# Shaping a nanobody against an Escherichia coli fimbrial protein

Our target is a fimbrial protein from Escherichia coli, possibly a single domain of it. The site we are looking at spans several strands, their neighboring loops and a short piece of helix.

Here is the target: MLKIKHLIVVVFLTIASYGYAAEISKETTITFSVNVKAPVCKIDVPDEINFEERSLGELNRGVDKDFAITFKECSQRIPRPSLLFVGNNIDDSGHFITNKIGNGYATGIGIRLLFNGDYIDFSRELTLPEFDSDKHISLPFTAQLGLKGNEKVTSGEIDTNILLHLIYN

And here is the starting nanobody: QVQLVESGGGLVRPGGSLRLSCAASGSIDSRYSLGWYRQAPGKQRELVARISSSGKPYYADSVKGRFTISRDNAKNAVYLQMNSLKPEDTAVYYCNAINPFSPSEDYWGQGTQVTVSS

Modelled complex:
Amino acid sequence: MLKIKHLIVVVFLTIASYGYAAEISKETTITFSVNVKAPVCKIDVPDEINFEERSLGELNRGVDKDFAITFKECSQRIPRPSLLFVGNNIDDSGHFITNKIGNGYATGIGIRLLFNGDYIDFSRELTLPEFDSDKHISLPFTAQLGLKGNEKVTSGEIDTNILLHLIYN
Amino acid sequence: QVQLVESGGGLVRPGGSLRLSCAASGSIDSRYSLGWYRQAPGKQRELVARISSSGKPYYADSVKGRFTISRDNAKNAVYLQMNSLKPEDTAVYYCNAINPFSPSEDYWGQGTQVTVSS
């Protein structure tokens, strides 16, 4: 049995005798950064998303954390806003935010985002509803941590980030 | 390989109810996120409801309070209970099963027609 202590930091013992679940047992942090070329709105995102300590069974089902991105104090109406997700921690498929690579970081995990119940494809712009001037809009997102298929799972810290570009159309 | 087959569609009057069923030929376990989508003529396919691999339900705003998604992993099935149906609910309804962490495992049914008409 693979032993997973924490989603962020897990002592993982992969023993052929089935002694351990891989536990990704450390706090997991997703930092959202925003680049806005023209400051039309204030953008409020959480400083981090913490997945807490998680067992292998929990990761195999996926662990959800809800968060919101709030756009407020917009100086003008934006009829067709979109988000583009960028960063070195997006895998080639565009499906996953990946962990940092190195000693002490968990392997075999991936993070997906959902908006309106659909999984986000990071290779494409995400269409958002219209923003009105002088109003705020809070958009619900979900981050889901899980075990990527066909990858070796090791315990360790999860520490990663992704950059958001708000695009005015 | 997983094959999905929807059933339970049909013609119903406004205010009526239908229950859609989706049977899988292979094992659908807790790793799979299960969803119902619909597509009306001339419109894009849209998500109606999803029950995530973690068991959390999502509903589109247009169906909240009227539709209920559920899953039965022992029967390899997902269901959509549709109450208080409106003409705007007329569409082909598709069952979807995806393993979010092995996205090549993304399976779709053939669809079942739901028609809400007086």

Residues are numbered sequentially along each chain, without an antibody numbering scheme. All structures and outcomes here come from a structural model, so treat them as likely but untested predictions.

At the start, the nanobody's CDR1 lies against target N60, R61 and Y119. CDR2 makes polar contacts with target residues including D64, D66, N116, G117 and Q144, while the framework meets G117 and D118. CDR3 reaches target H95, F96, R112, Y119 and the stretch from Q144 to G149. Each round mutates the best design so far, which we call the parent.

## Round 1: Y58→L

We begin in CDR2 with Y58→L, and predicted affinity decreases sharply. Both side chains rest against target N116 and G117, but only tyrosine hydrogen-bonds to the N116 backbone. Losing that bond, along with the broad ring, probably explains the drop.

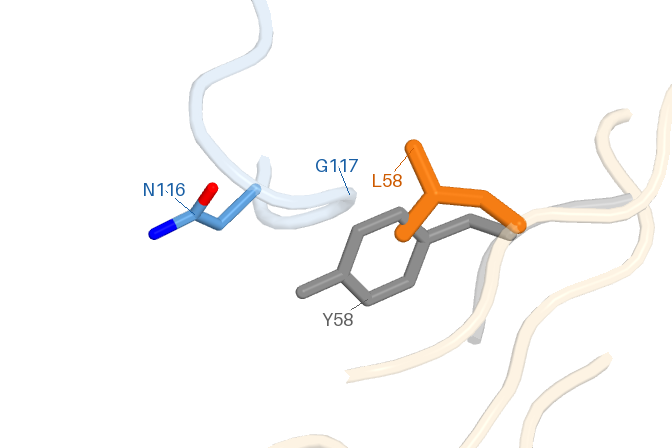
Y58→L beside target N116 and G117, with the old side chain gray, the new one orange and target residues blue. Only one of the repeated predictions is pictured each time, with dashes for its possible hydrogen bonds; a bond that most other predictions lack is treated as absent in the text.

## Round 2: S52→P

S52→P, also in CDR2, scores about level with the parent, which we keep. Serine's hydrogen bond to target D64 disappears, proline finds no lasting contact, and binder K56 loses its salt bridge to target D66. The contacts don't explain why these losses cost so little.

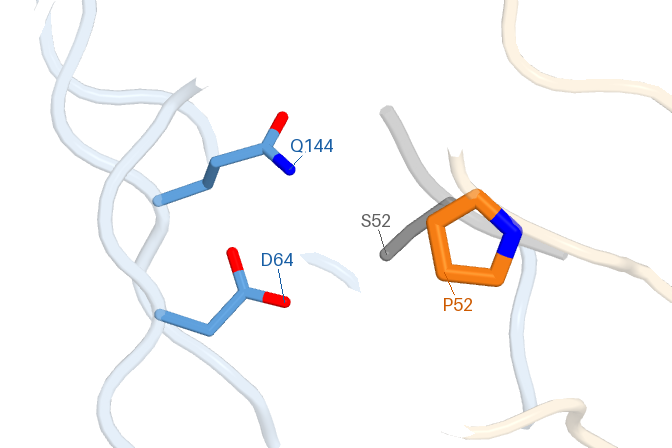
S52→P with target D64 and Q144.

## Round 3: S52→L

At the same position, S52→L is predicted to improve binding. Leucine also gives up the bond to target D64, but it settles against target L114. Pairing two hydrophobic side chains plausibly offers more than a hydrogen bond for which water can compete. We carry L52 forward.

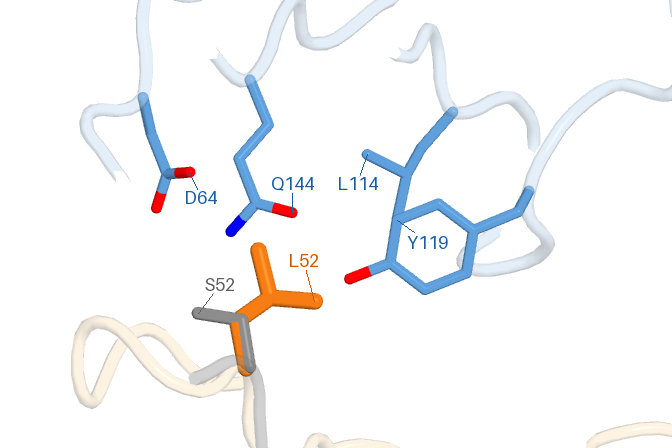
S52→L with target D64, L114, Y119 and Q144.

## Round 4: R31→I + F101→Y

R31→I + F101→Y, in CDR1 and CDR3, scores far below the new parent. Binder residue 31 shifts from target N60 to R61. F101 nestles among target F96, R112 and Q144 through L147, with a backbone hydrogen bond to G149, whereas tyrosine retains only G146 and L147. The parent's salt bridge from binder R50 to target D118 also goes. The added hydroxyl may suit this pocket poorly, but we cannot separate the two mutations.

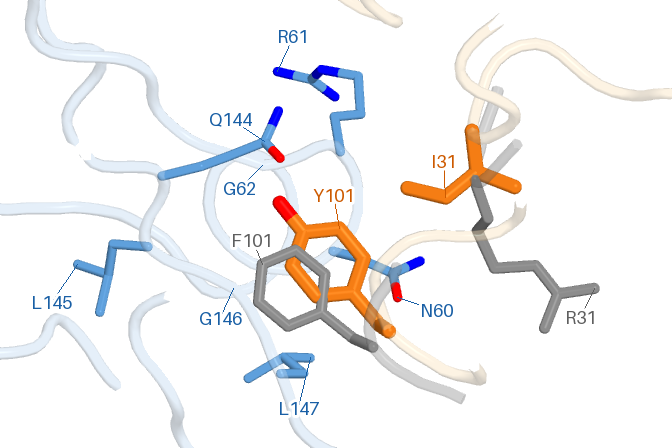
R31→I + F101→Y with target N60 to G62 and Q144 to L147.

## Round 5: R50→H

With R50→H in CDR2, predicted affinity is essentially unchanged, and the parent stays. Histidine preserves the hydrogen bond to the target's G117 backbone and leans on Y119, while the salt bridge to D118 is lost. That charge pair appears dispensable, at least with a ring contact in its place.

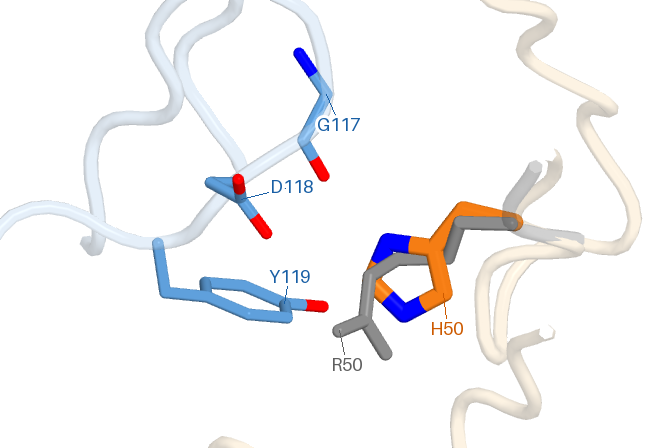
R50→H with target G117, D118 and Y119.

## Round 6: K56→Y + F101→R

K56→Y + F101→R is computed to be strongly unfavorable. The model cannot place this variant reliably, so we can reason only from what is removed: the CDR2 lysine that pairs with target D66, and the CDR3 ring that fills the pocket. An arginine near target R112 might also be repelled. Either mutation could be responsible.

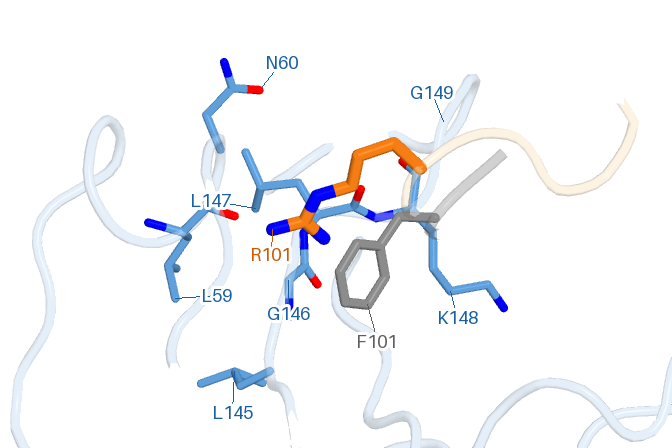
F101→R, with the variant overlaid on the parent's pose, near target L59, N60 and L145 to G149.

## Round 7: S30→P + S53→D

S30→P + S53→D is predicted to impair binding. In CDR1, proline loses serine's contact with target R61. In CDR2, S53 hydrogen-bonds to target Q144 and the R61 backbone, while aspartate merely grazes that area. Binder R31 gains a hydrogen bond to target N60, but binder R50 loses its salt bridge. An unpaired negative charge may be costly here, though the proline could contribute too.

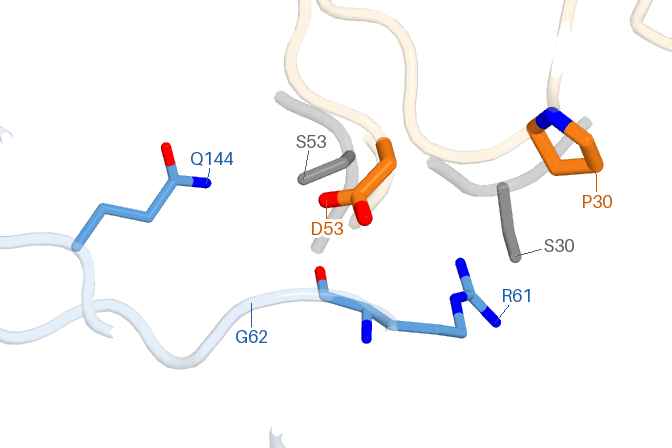
S30→P + S53→D with target R61, G62 and Q144.

## Round 8: F101→W

F101→W leaves predicted binding about where it was, so phenylalanine stays. Tryptophan reaches the same pocket residues and adds target G110, although the backbone bond to G149 is absent. Binder K56 also picks up target D64. Apparently the pocket can accommodate a larger aromatic ring without rewarding it.

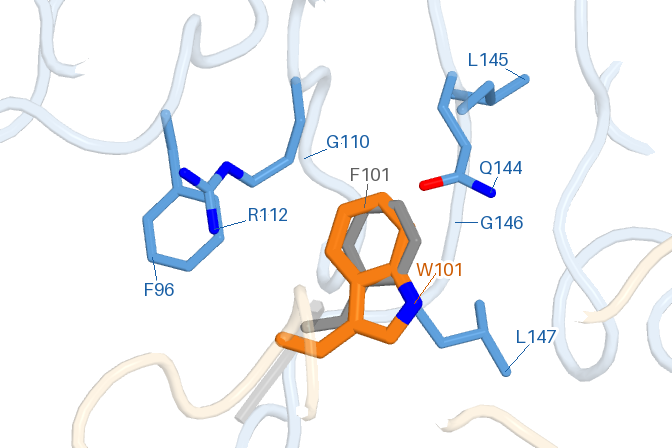
F101→W among target F96, G110, R112 and Q144 to L147.

## Round 9: S33→W + L52→H

For S33→W + L52→H, predicted affinity decreases steeply. In the parent, S33 in CDR1 touches target Y119 and L52 touches target L114. The variant has no trustworthy bound arrangement to inspect. Tryptophan may crowd the interface, or histidine may be a poor partner for L114, but neither idea is tested alone.

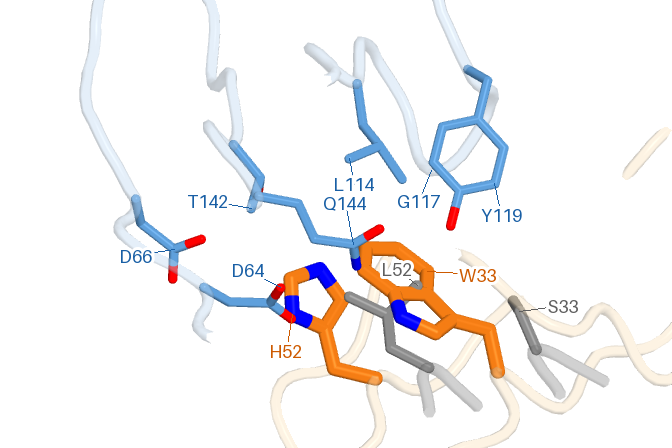
S33→W + L52→H with target residues including D64, L114, Y119 and Q144.

## Round 10: S33→P

S33→P scores far below the parent. Proline still meets target Y119, yet binder L47 loses touch with target D118, and binder F101 with target L145. Proline restricts the backbone and removes its amide hydrogen, so these distant losses may reflect a change in how the nanobody sits.

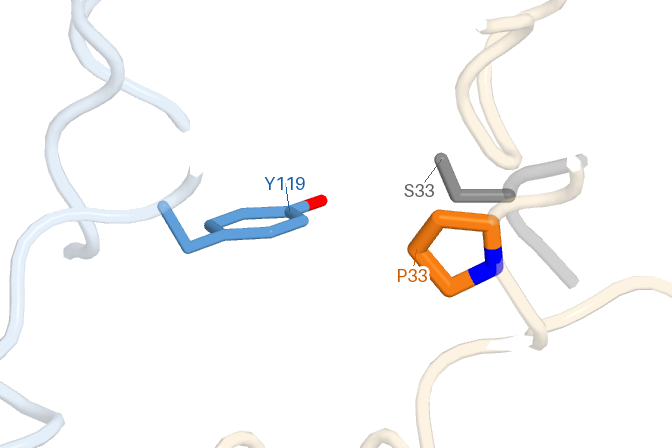
S33→P beside target Y119.

## Round 11: K56→R

K56→R is computed to be roughly neutral and is not kept. Arginine maintains the salt bridge to target D66 and adds a contact with D64. Either positive side chain seems to suit this acidic patch.

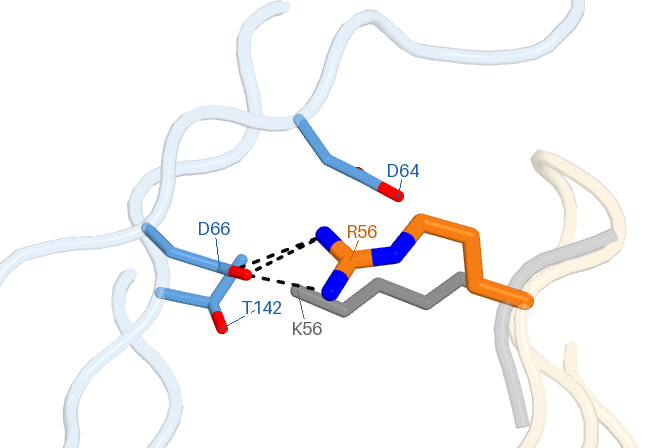
K56→R with target D64, D66 and T142.

## Round 12: Y58→P

With Y58→P, predicted affinity decreases. Proline touches target G117 but loses N116, including the backbone hydrogen bond. Binder L47 and R50 also lose their interactions with target D118. As with leucine, the replacement lacks both ring and hydroxyl, suggesting that tyrosine's reach and polar tip matter.

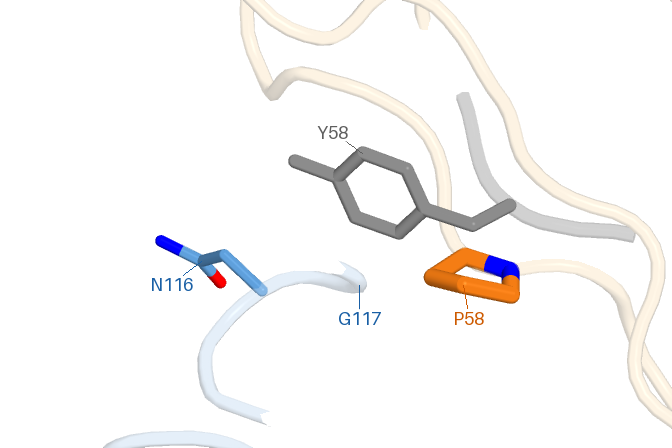
Y58→P with target N116 and G117.

## Round 13: P100→I

In CDR3, P100→I is computed to be unfavorable. Proline lies against target Y119, and its backbone hydrogen-bonds to target R112. Isoleucine makes only glancing contacts. Next door, binder F101 trades target F96 and R112 for N60, while binder P103 picks up R112 and R50 loses its salt bridge. Proline probably holds the loop in a shape that seats F101.

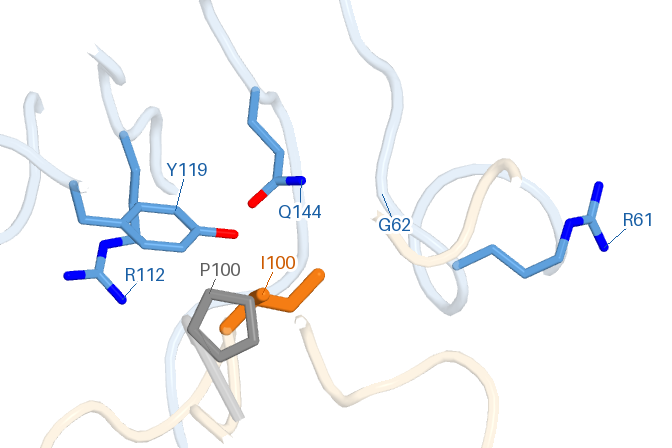
P100→I with target R61, G62, R112, Y119 and Q144.

## Round 14: S54→Y + F101→I

S54→Y + F101→I is predicted to impair binding severely. In CDR2, residue 54 exchanges a hydrogen bond to target D64 for contact with R61. I101 keeps the backbone bond to target G149, but of the pocket contacts only L147 survives. Smaller shifts follow elsewhere, including binder P100 leaving target Y119. An underfilled pocket is a plausible cause, although the lost D64 bond may matter too.

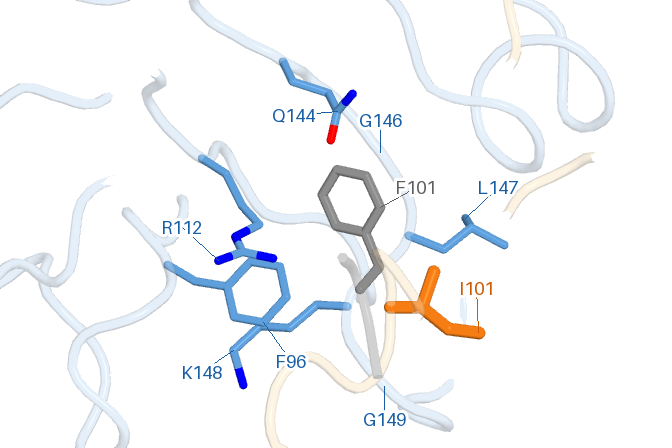
F101→I with target F96, R112, Q144 and G146 to G149.

## Round 15: P100→Y

P100→Y scores far below the parent. Tyrosine gives up the backbone bond to target R112, but hydrogen-bonds to the backbones of R61 and G62 and rests against Y119 and Q144. Now look at its neighbor: binder F101 loses target F96, R112 and Q144. The new contacts apparently cannot make up for unseating that ring.

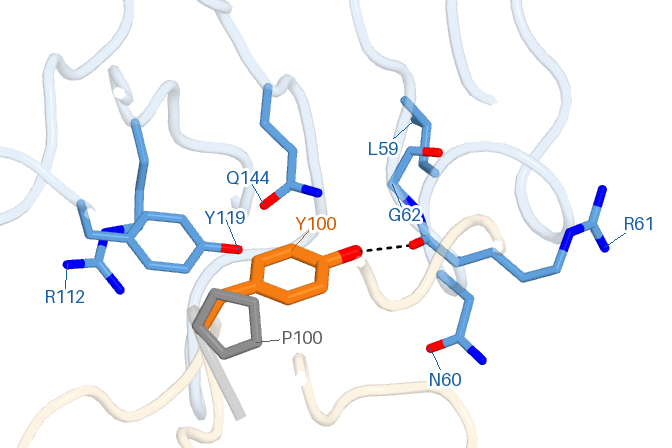
P100→Y with target L59 to G62, R112, Y119 and Q144.

## Round 16: S53→G + P57→I

With S53→G + P57→I, both in CDR2, predicted affinity increases. Glycine surrenders the hydrogen bonds to target R61 and Q144, only brushing R61, and neither residue at 57 holds a steady target contact. The gains are nearby: binder K56 now meets target D64 and T142, and binder Y58 meets L114, although R50 loses its salt bridge. A freer backbone may let the loop settle differently, but we cannot credit either mutation alone. Both go forward.

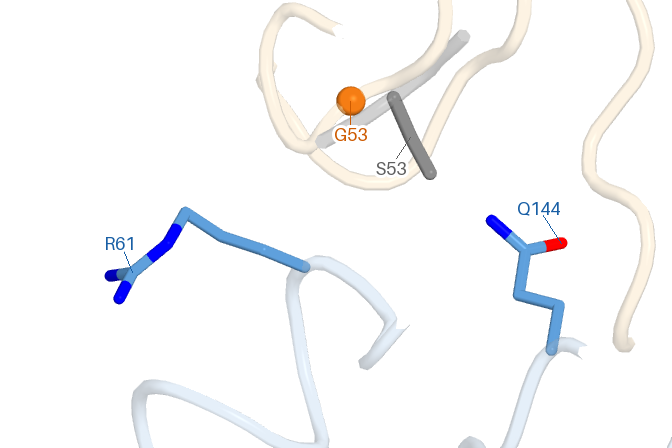
S53→G with target R61 and Q144.

## Round 17: R50→K + F101→I

R50→K + F101→I scores below this updated parent. Lysine keeps the bond to target G117 and forms a salt bridge with D118. Isoleucine keeps the G149 backbone bond but touches only target L147 to G149, and binder P100 loses its bond to R112. Elsewhere, CDR1 loses some packing but gains hydrogen bonds to target N60 and Y119, and binder L52 regains L114. We can again suspect the missing ring, though this pairing doesn't isolate it.

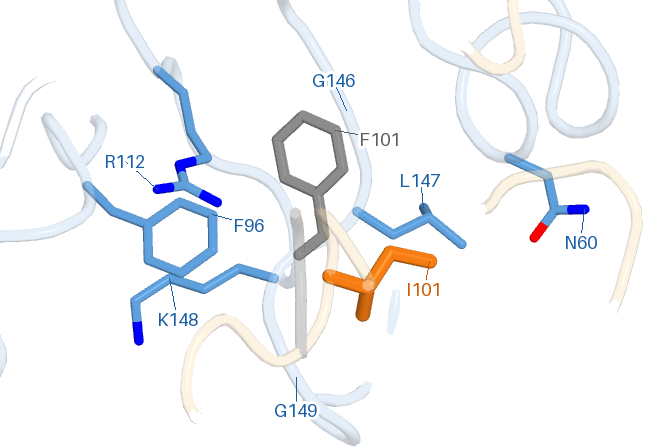
F101→I with target N60, F96, R112 and G146 to G149.

## What this target wants

The best design overall carries S52→L + S53→G + P57→I. It scores far above the start, and its interface is modelled with confidence.

Here is its sequence: QVQLVESGGGLVRPGGSLRLSCAASGSIDSRYSLGWYRQAPGKQRELVARILGSGKIYYADSVKGRFTISRDNAKNAVYLQMNSLKPEDTAVYYCNAINPFSPSEDYWGQGTQVTVSS

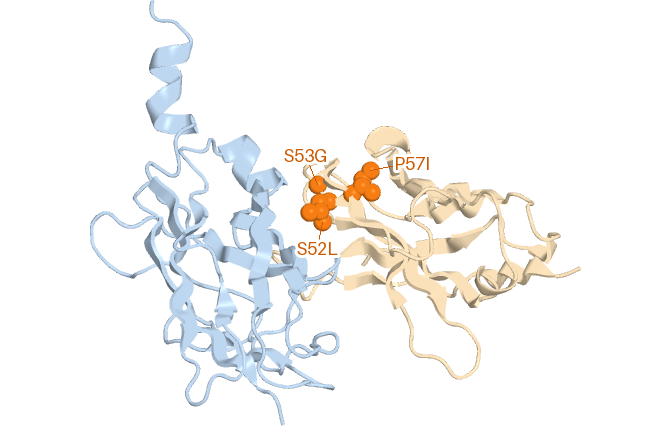
The final complex, with the target pale blue, the binder pale orange and the side chains changed by S52→L + S53→G + P57→I as orange spheres.

In CDR3, the predictions favor proline at binder position 100, followed by phenylalanine or tryptophan at 101, in the pocket formed by target F96, R112 and Q144 to L147. Tyrosine, arginine and isoleucine at 101 all appear in poorer designs, though always alongside another mutation.

In CDR2, they favor tyrosine at 58, which ends up against target L114 and G117, with its hydrogen bond now going to T142. Position 56 suits lysine or arginine, facing target D66. Position 50 accepts arginine or histidine, bonding to the G117 backbone, and a salt bridge to D118 looks optional. Leucine is preferred at 52, although its L114 contact is not steady in the final model, and G53 with I57 is favored as a pair. Binder S54 and the framework's Y37 and L47 retain their contacts with target D64 and D118, but are never varied alone.

The predictions argue against proline at binder position 33, leucine or proline at 58, and isoleucine or tyrosine at 100. More broadly, they favor judging each mutation together with its neighbors, because a side chain can gain contacts while pulling a more valuable one out of place.